An arginine on one helix of the target, an SCP2 sterol-binding domain-containing protein from an Actinomycetes bacterium, offers a binder two kinds of chemistry: a hydrocarbon stalk to lean against and a positively charged tip. Around it lies a mostly helical site that mixes nonpolar residues with lysines. The binder is a nanobody (VHH) of 112 residues. Nothing here is measured in a laboratory; both the structures and the effect of each mutation are computed.

Target sequence: MGGLNMPEFPTEDWFQAYVEAINASEEYAEFAATWEGDVVIQIDAEPDKGVTEDVHGLLDLWHGGCRGGGIVDEERAAAAEFAVRAPYSRWKDVIHGDLEPIKGLVQGKLRVRGDLPKILRYVKGTQELAYIAGQVDTTFPDES

Starting nanobody: EVQLVESGGGLVQAGGSLRLSCVASGITIEDAFMAWYRQPPGNERDWVATIIYEYLFYADSVKGRFTVSRDNAKNTLYLQMNSLEPEDTATYYCWDMERKIWGQGTLVTVSS

Computed backbone of the complex, before any changes:
């Protein structure tokens, strides 16, 4: 985890910790071994909860790993093959394990730009990404 | 040309059971990503259940009461509905996620 101690979601430090955790997962490497396509996690602002601007977190997912990532501007975010969009509090539910990611996708609670069936072909990989996010030692701006 | 035809709807008392069928043509149901949706009177379509390969996902409102299955020999998707409640009253549709094709629907009415 480098020198970071409990990064705050959704900061740059948090995304760097998440990328490191993805690349440490043997399960993700197996489940997503053939995956090709970068994904933007789009987090809509909830100012009353301490998230004052939308955040676009890029994950350069490739063959069971992540070649890099972090917060990007809207132009770079729009160039990604996939975007998954939800309010901050819904992403917090995913991280806490209170929203199962496949159910979120099929219900439209996690809104996809791109080919949703392609994502759903990687059920185990998608579930592992959410599990890994829940394993990052995370602080939240609306929790003390 | 892909076609999905639902059947098995009808009137049933609360607490009762129904099995809906969705017969597919133009696709192989075994390989398809399929879902059941329902549209209560005067409302939008709500997600009920999804089957992707061997994985099954259910809406919280139906979990434990509804079961999705396939019969590959008959190229048919099923929705077994148990312990039906008046709130389950809706037109039920099957949905092919990849081809974005709906069936015509089958009406389920649950009386109190």
């Amino acid at each position: 985890m480098g020198g970071l101690n409990m990064p705050e979601f959704p900061t740059e430090d948090w995304f760097q910790a998440y990328v490191e955790a993805i690349n440490a997962s043997e399960e993700y490497a197996e489940f997503a071994a053939t995956w090709e396509g970068d994904v933007v996690i789009q987090i809509d602002a909830e100012p009353d909860k301490g998230v004052t601007e939308d955040v676009h977190g890029l994950l350069d997912l490739w063959h069971g790993g992540c070649r890099g990532g972090g917060i990007v501007d809207e132009e770079r975010a729009a160039a990604a093959e996939f975007a998954v969009r939800a309010p901050y509090s819904r992403w917090k539910d995913v991280i806490h394990g209170d929203l199962e990611p496949i159910k979120g996708l099929v219900q439209g609670k996690l809104r996809v730009r791109g080919d949703l069936p392609k994502i759903l072909r990687y059920v185990k990989g998608t579930q592992e990404l959410a599990y890994i996010a829940g394993q990052v030692d995370t602080t939240f701006p609306d929790e003390s | 040309e892909v076609q999905l035809v639902e059947s098995g709807g009808g009137l049933v008392q609360a607490g009762g059971s129904l099995r809906l069928s969705c017969v597919a043509s133009g696709i192989t149901i075994e390989d398809a990503f399929m879902a059941w949706y329902r549209q209560p009177p005067g409302n939008e379509r709500d997600w009920v259940a999804t089957i992707i390969y061997e994985y099954l996902f259910y809406a919280d409102s139906v979990k434990g009461r509804f079961t999705v299955s396939r019969d590959n020999a008959k190229n048919t998707l099923y929705l077994q509905m148990n312990s039906l409640e008046p709130e389950d009253t809706a037109t039920y549709y099957c949905w092919d996620m990849e081809r974005k094709i709906w069936g015509q629907g089958t009406l389920v009415t649950v009386s109190s």

Residues are numbered sequentially along each chain, not by an antibody scheme. The arginine is the target's Arg121, and in the starting model it meets the binder's Phe33 in CDR1, Tyr53 in CDR2 and Glu98 in CDR3. From the framework, Trp47 lies across the target's Lys103, Val106 and Gln107, while Asp60 forms a salt bridge with Lys103. Each mutant is built on the current lead, initially this starting nanobody, and compared with it.

The Tyr55Phe mutant ranks better and becomes the current lead. This CDR2 ring rests against the target's Val123 and Lys124 both before and after the mutation. Only the hydroxyl is removed, which suggests that a purely nonpolar ring better suits a surface made of a valine and the stalk of a lysine.

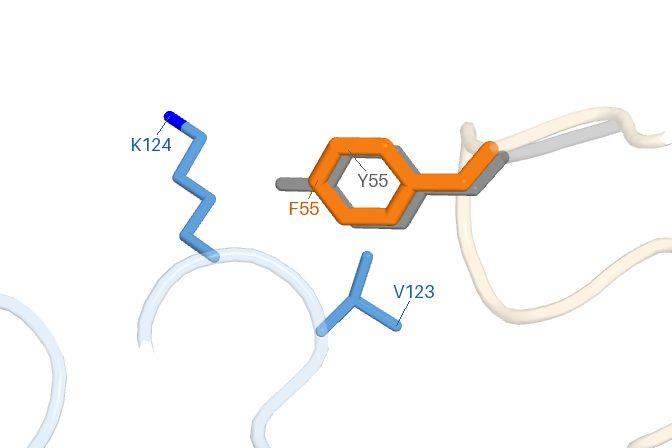
Tyr55Phe beside Val123 and Lys124, with the old side chain in gray, the new one in orange and the target's residues in blue. Only one of the repeated predictions is pictured each time, with dashes for its possible hydrogen bonds; only those that persist from model to model count as bonds in the text.

Glu98Gln leaves the ranking essentially unchanged and is not kept. In CDR3, the glutamate touches the target's Pro117 and forms a salt bridge with Arg121. Glutamine, similar in size but neutral, keeps the proline contact and loses the bridge, while the binder's Met97 gains a contact with the target's Val106. Either the bridge contributes little or the new contact offsets its loss.

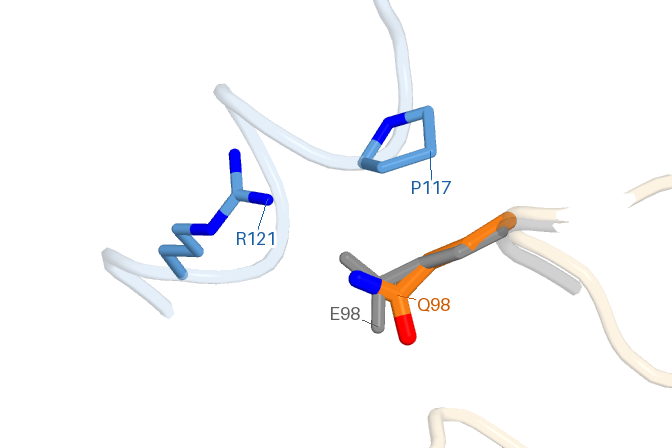
Glu98Gln with the target's Pro117 and Arg121.

Glu98Asp is computed to be unfavorable, so glutamate stays. Aspartate preserves the salt bridge with the target's Arg121 but, being one methylene shorter, no longer touches Pro117. Taken with the glutamine mutant, this suggests that reach matters more here than charge.

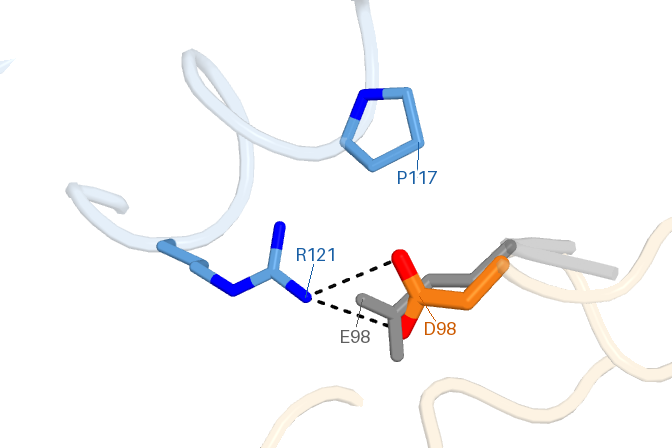
Glu98Asp with the target's Pro117 and Arg121.

With Tyr58Glu, the modelled interface improves, and the mutation joins the current lead. This CDR2 residue makes a backbone hydrogen bond to the target's Lys103 whichever side chain it carries, so the contacts do not explain the gain. A longer-range attraction to the positively charged site is possible, but is only a conjecture.

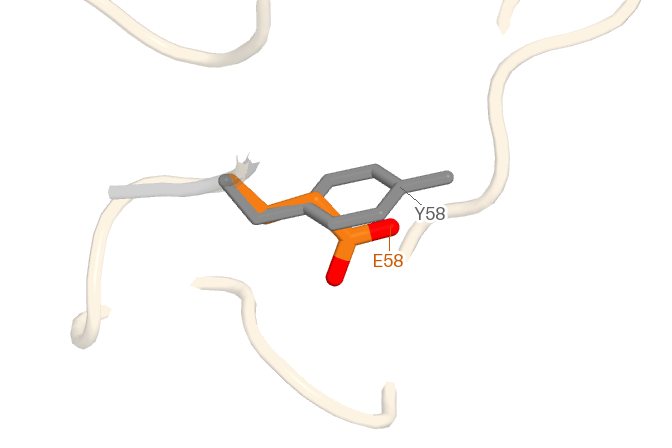
Tyr58Glu, with no target residue close enough to be drawn.

Phe55Leu ranks far worse and is discarded. Phenylalanine lies against the target's Val123 and Lys124, whereas the leucine mutant cannot be placed on the target with any confidence. Since leucine is also nonpolar, the position probably needs the breadth or flatness of a ring.

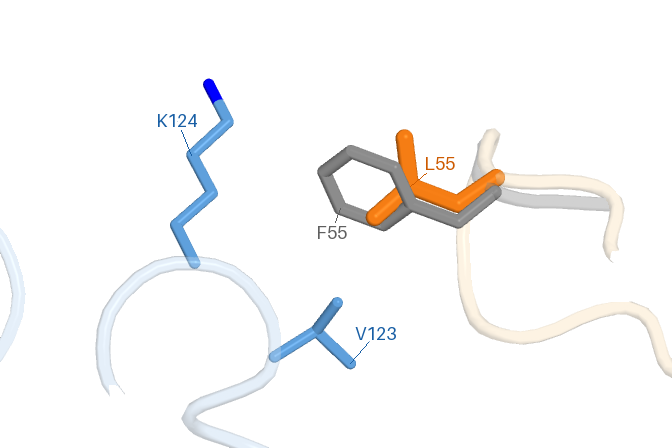
Phe55Leu with the target's Val123 and Lys124.

On Tyr53Pro, the modelled interface deteriorates sharply, and tyrosine is retained. The CDR2 ring leans on the target's Arg121; with proline, no reliable binding mode emerges. Proline both removes the aromatic surface and restricts the backbone, and either could be responsible.

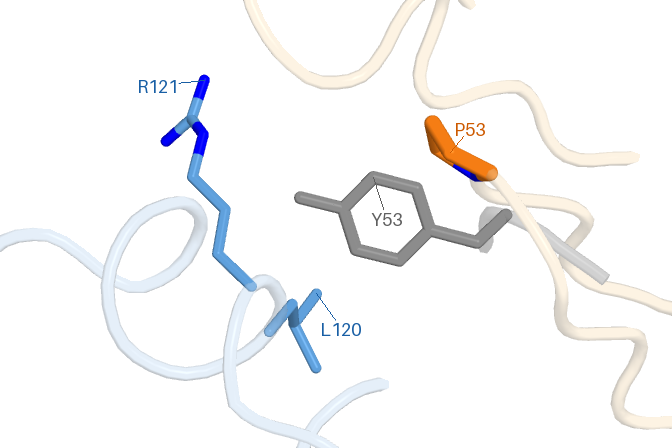
Tyr53Pro with the target's Leu120 and Arg121.

Glu98Trp is computed to be strongly unfavorable and is dropped. In place of glutamate's contacts with the target's Pro117 and Arg121, there is only an uncertain model of the complex. Neutral glutamine is tolerated here, so the bulk of the indole is a likelier cause than the lost charge.

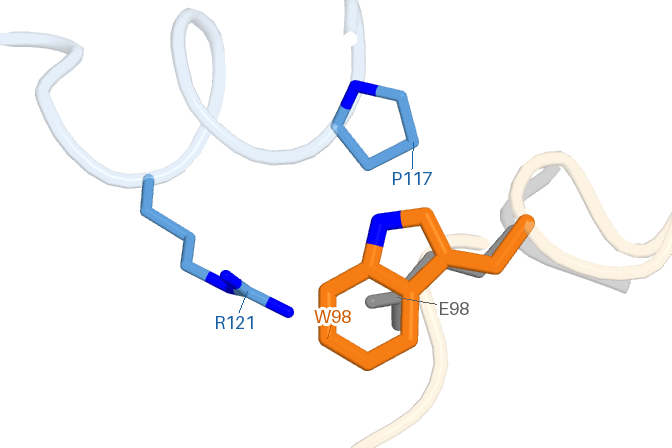
Glu98Trp with the target's Pro117 and Arg121.

The Phe55Ile mutant ranks much worse, leaving the current lead as it is. Once the ring that covers the target's Val123 and Lys124 is gone, the prediction again fails to settle on a trustworthy arrangement. Tyrosine and phenylalanine both support the interface and neither leucine nor isoleucine does, which points to a preference for an aromatic side chain.

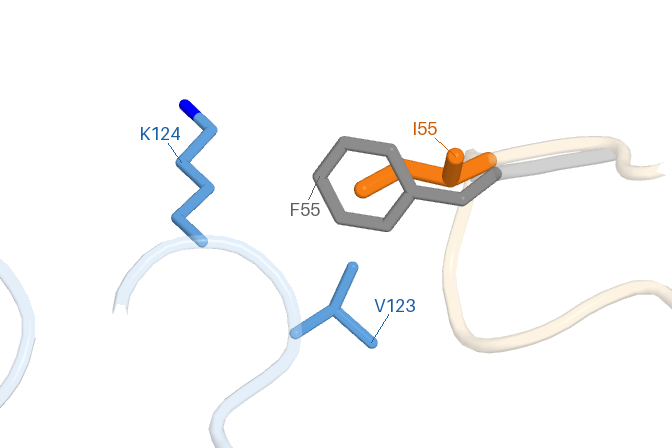
Phe55Ile with the target's Val123 and Lys124.

Phe33Asp makes the modelled interface deteriorate severely and is not carried forward. In the current lead, this CDR1 phenylalanine sits against the target's Leu120 and Arg121; the aspartate mutant has no dependable placement. An acid near an arginine may look attractive, but here it probably trades nonpolar contact for the cost of burying a charge beside a leucine.

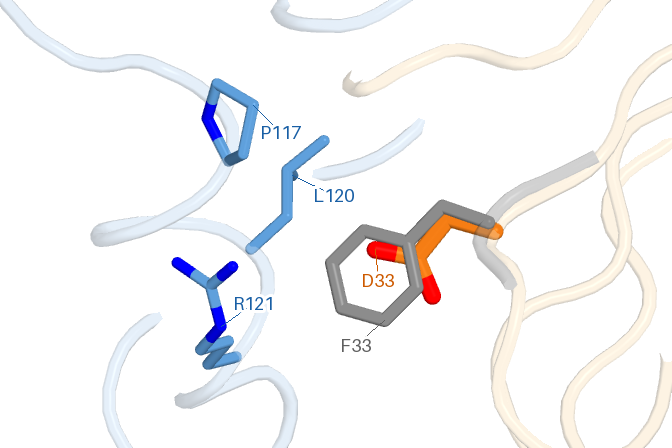
Phe33Asp, laid onto the pose of the earlier design, with the target's Pro117, Leu120 and Arg121.

Met97Phe ranks far better and becomes the current lead. In CDR3, methionine touches the target's Leu120, whereas phenylalanine spans both Leu120 and Val106. The binder's framework Tyr37 also gains a hydrogen bond to the backbone of Val106. The broad, rigid ring appears to fill this nonpolar patch more completely, and may help seat the neighboring framework.

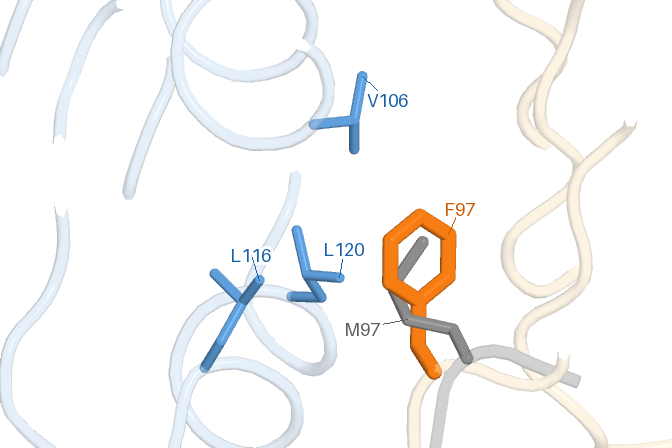
Met97Phe with the target's Val106, Leu116 and Leu120.

Phe57Tyr is computed to be highly unfavorable, and phenylalanine remains. In the current lead, this CDR2 ring contacts the target's Glu100, Ile102 and Lys103. Tyrosine keeps Ile102 and Lys103 and adds a hydrogen bond to Gln127, but loses Glu100. Accommodating the hydroxyl may shift the ring from a close fit, so a new hydrogen bond is not necessarily a net gain.

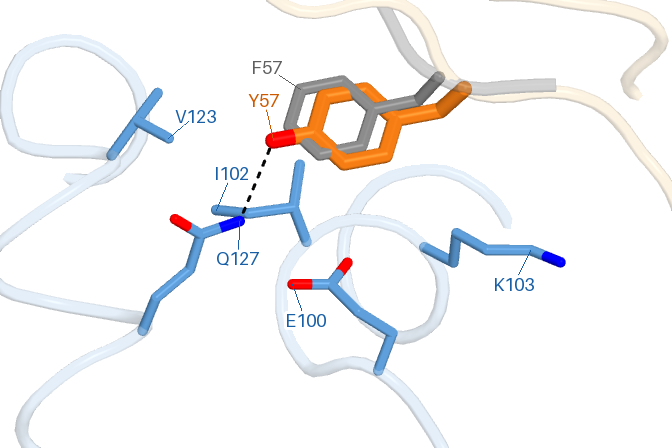
Phe57Tyr with the target's Glu100, Ile102, Lys103, Val123 and Gln127.

The Glu98Tyr mutant ranks far worse and is set aside. Tyrosine still touches the target's Pro117 but gives up the salt bridge to Arg121. Glutamine does the same without penalty, so the contact changes alone do not account for the result. As with tryptophan, a large ring seems a poor fit here.

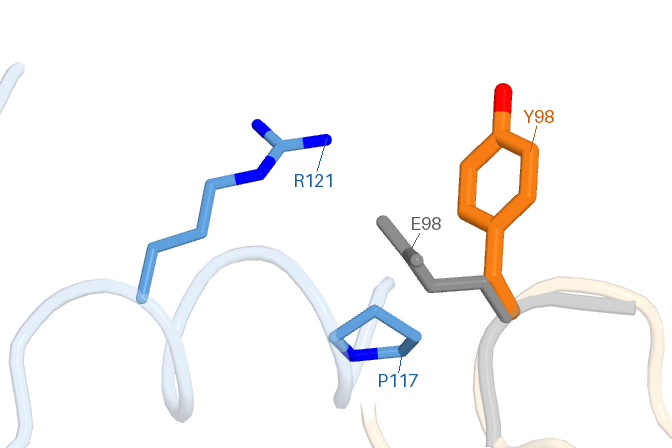
Glu98Tyr with the target's Pro117 and Arg121.

With Ile52Leu, the modelled interface deteriorates greatly, so isoleucine is kept. Both isomers contact the target's Leu120 and Val123 from CDR2, leaving no obvious explanation in the contacts. Isoleucine branches nearer the backbone, and that shape may matter for close packing or for the local conformation of the binder.

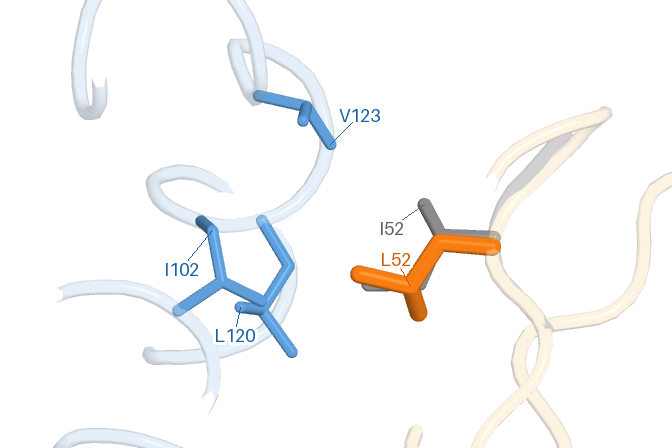
Ile52Leu with the target's Ile102, Leu120 and Val123.

Phe33Ile is computed to be favorable and enters the current lead. Isoleucine keeps the contacts that phenylalanine now makes with the target's Pro117, Leu120 and Arg121. In addition, Arg121 gains hydrogen bonds with the binder's Tyr53 and the backbone of its Asp31. The smaller side chain plausibly lets the arginine settle among these partners while, unlike aspartate, keeping the contact nonpolar.

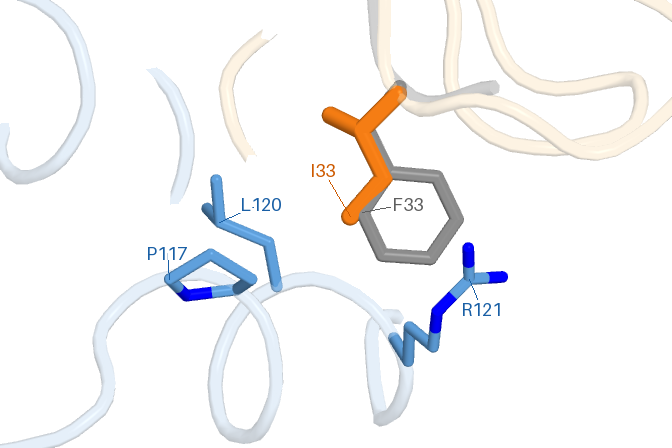
Phe33Ile with the target's Pro117, Leu120 and Arg121.

Phe57Leu ranks much worse and is rejected. Where phenylalanine touches the target's Glu100, Ile102 and Lys103, leucine reaches only Ile102. The smaller side chain apparently leaves part of this surface uncovered.

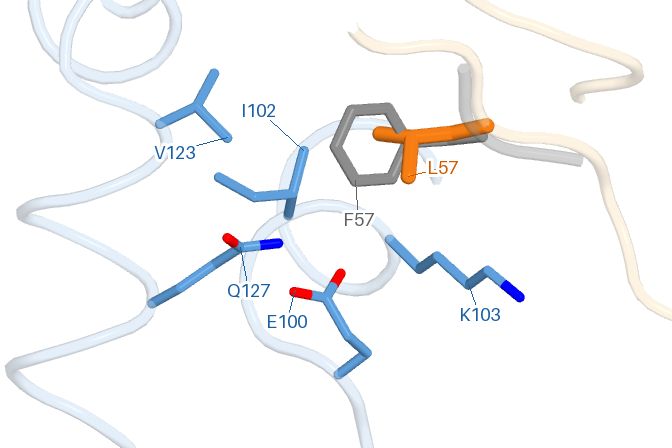
Phe57Leu with the target's Glu100, Ile102, Lys103, Val123 and Gln127.

Phe57Met, too, is computed to be strongly unfavorable, and the current lead stands. Methionine reaches the target's Ile102 and Lys103 but not Glu100. Tyrosine, leucine and methionine all lose that contact, which suggests a site closely matched to an unsubstituted phenyl ring.

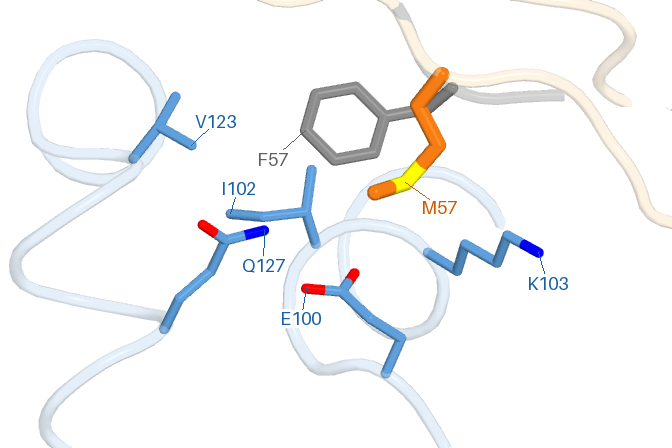
Phe57Met with the target's Glu100, Ile102, Lys103, Val123 and Gln127.

The best design overall carries Phe33Ile, Tyr55Phe, Tyr58Glu and Met97Phe. It ranks far better than the starting nanobody, and its interface is predicted with confidence.

Final nanobody: EVQLVESGGGLVQAGGSLRLSCVASGITIEDAIMAWYRQPPGNERDWVATIIYEFLFEADSVKGRFTVSRDNAKNTLYLQMNSLEPEDTATYYCWDFERKIWGQGTLVTVSS

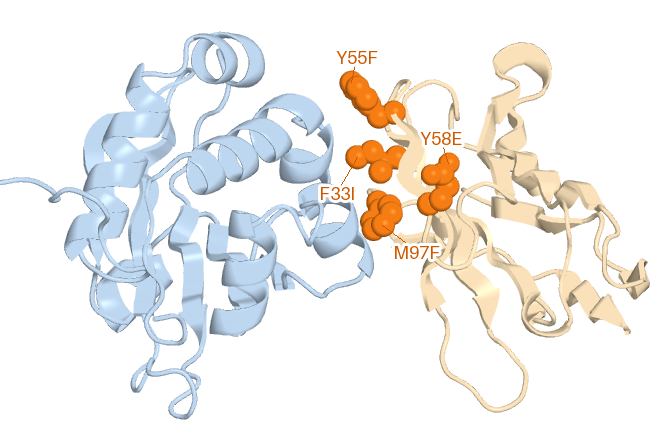
The whole final complex, with the target in pale blue, the binder in pale orange and the side chains that differ from the start as orange spheres.

Against this target, the predictions favor closely fitted nonpolar side chains around its Leu120. On the binder, these are phenylalanine at 97, which in the final model covers the target's Val106, Leu116 and Leu120, and isoleucine at both 33 and 52. Plain phenyl rings are favored at binder position 55, against the target's Val123 and Lys124, and at 57, against its Glu100, Ile102 and Lys103. The target's Arg121 is met by the binder's Tyr53, the backbone of Asp31 and position 98, where glutamate or glutamine is long enough to touch the target's Pro117. Glutamate is preferred to tyrosine at binder position 58, for reasons that remain unclear. The framework's Tyr37, Trp47 and Asp60 complete the modelled interface, though none is tested by mutation.

The predictions argue against aliphatic replacements or added hydroxyls at binder positions 55 and 57, aspartate at 33, leucine at 52, proline at 53, and a shortened or bulky aromatic side chain at 98. At this site, they tend to reward a side chain's shape more than its ability to form a salt bridge or an extra hydrogen bond.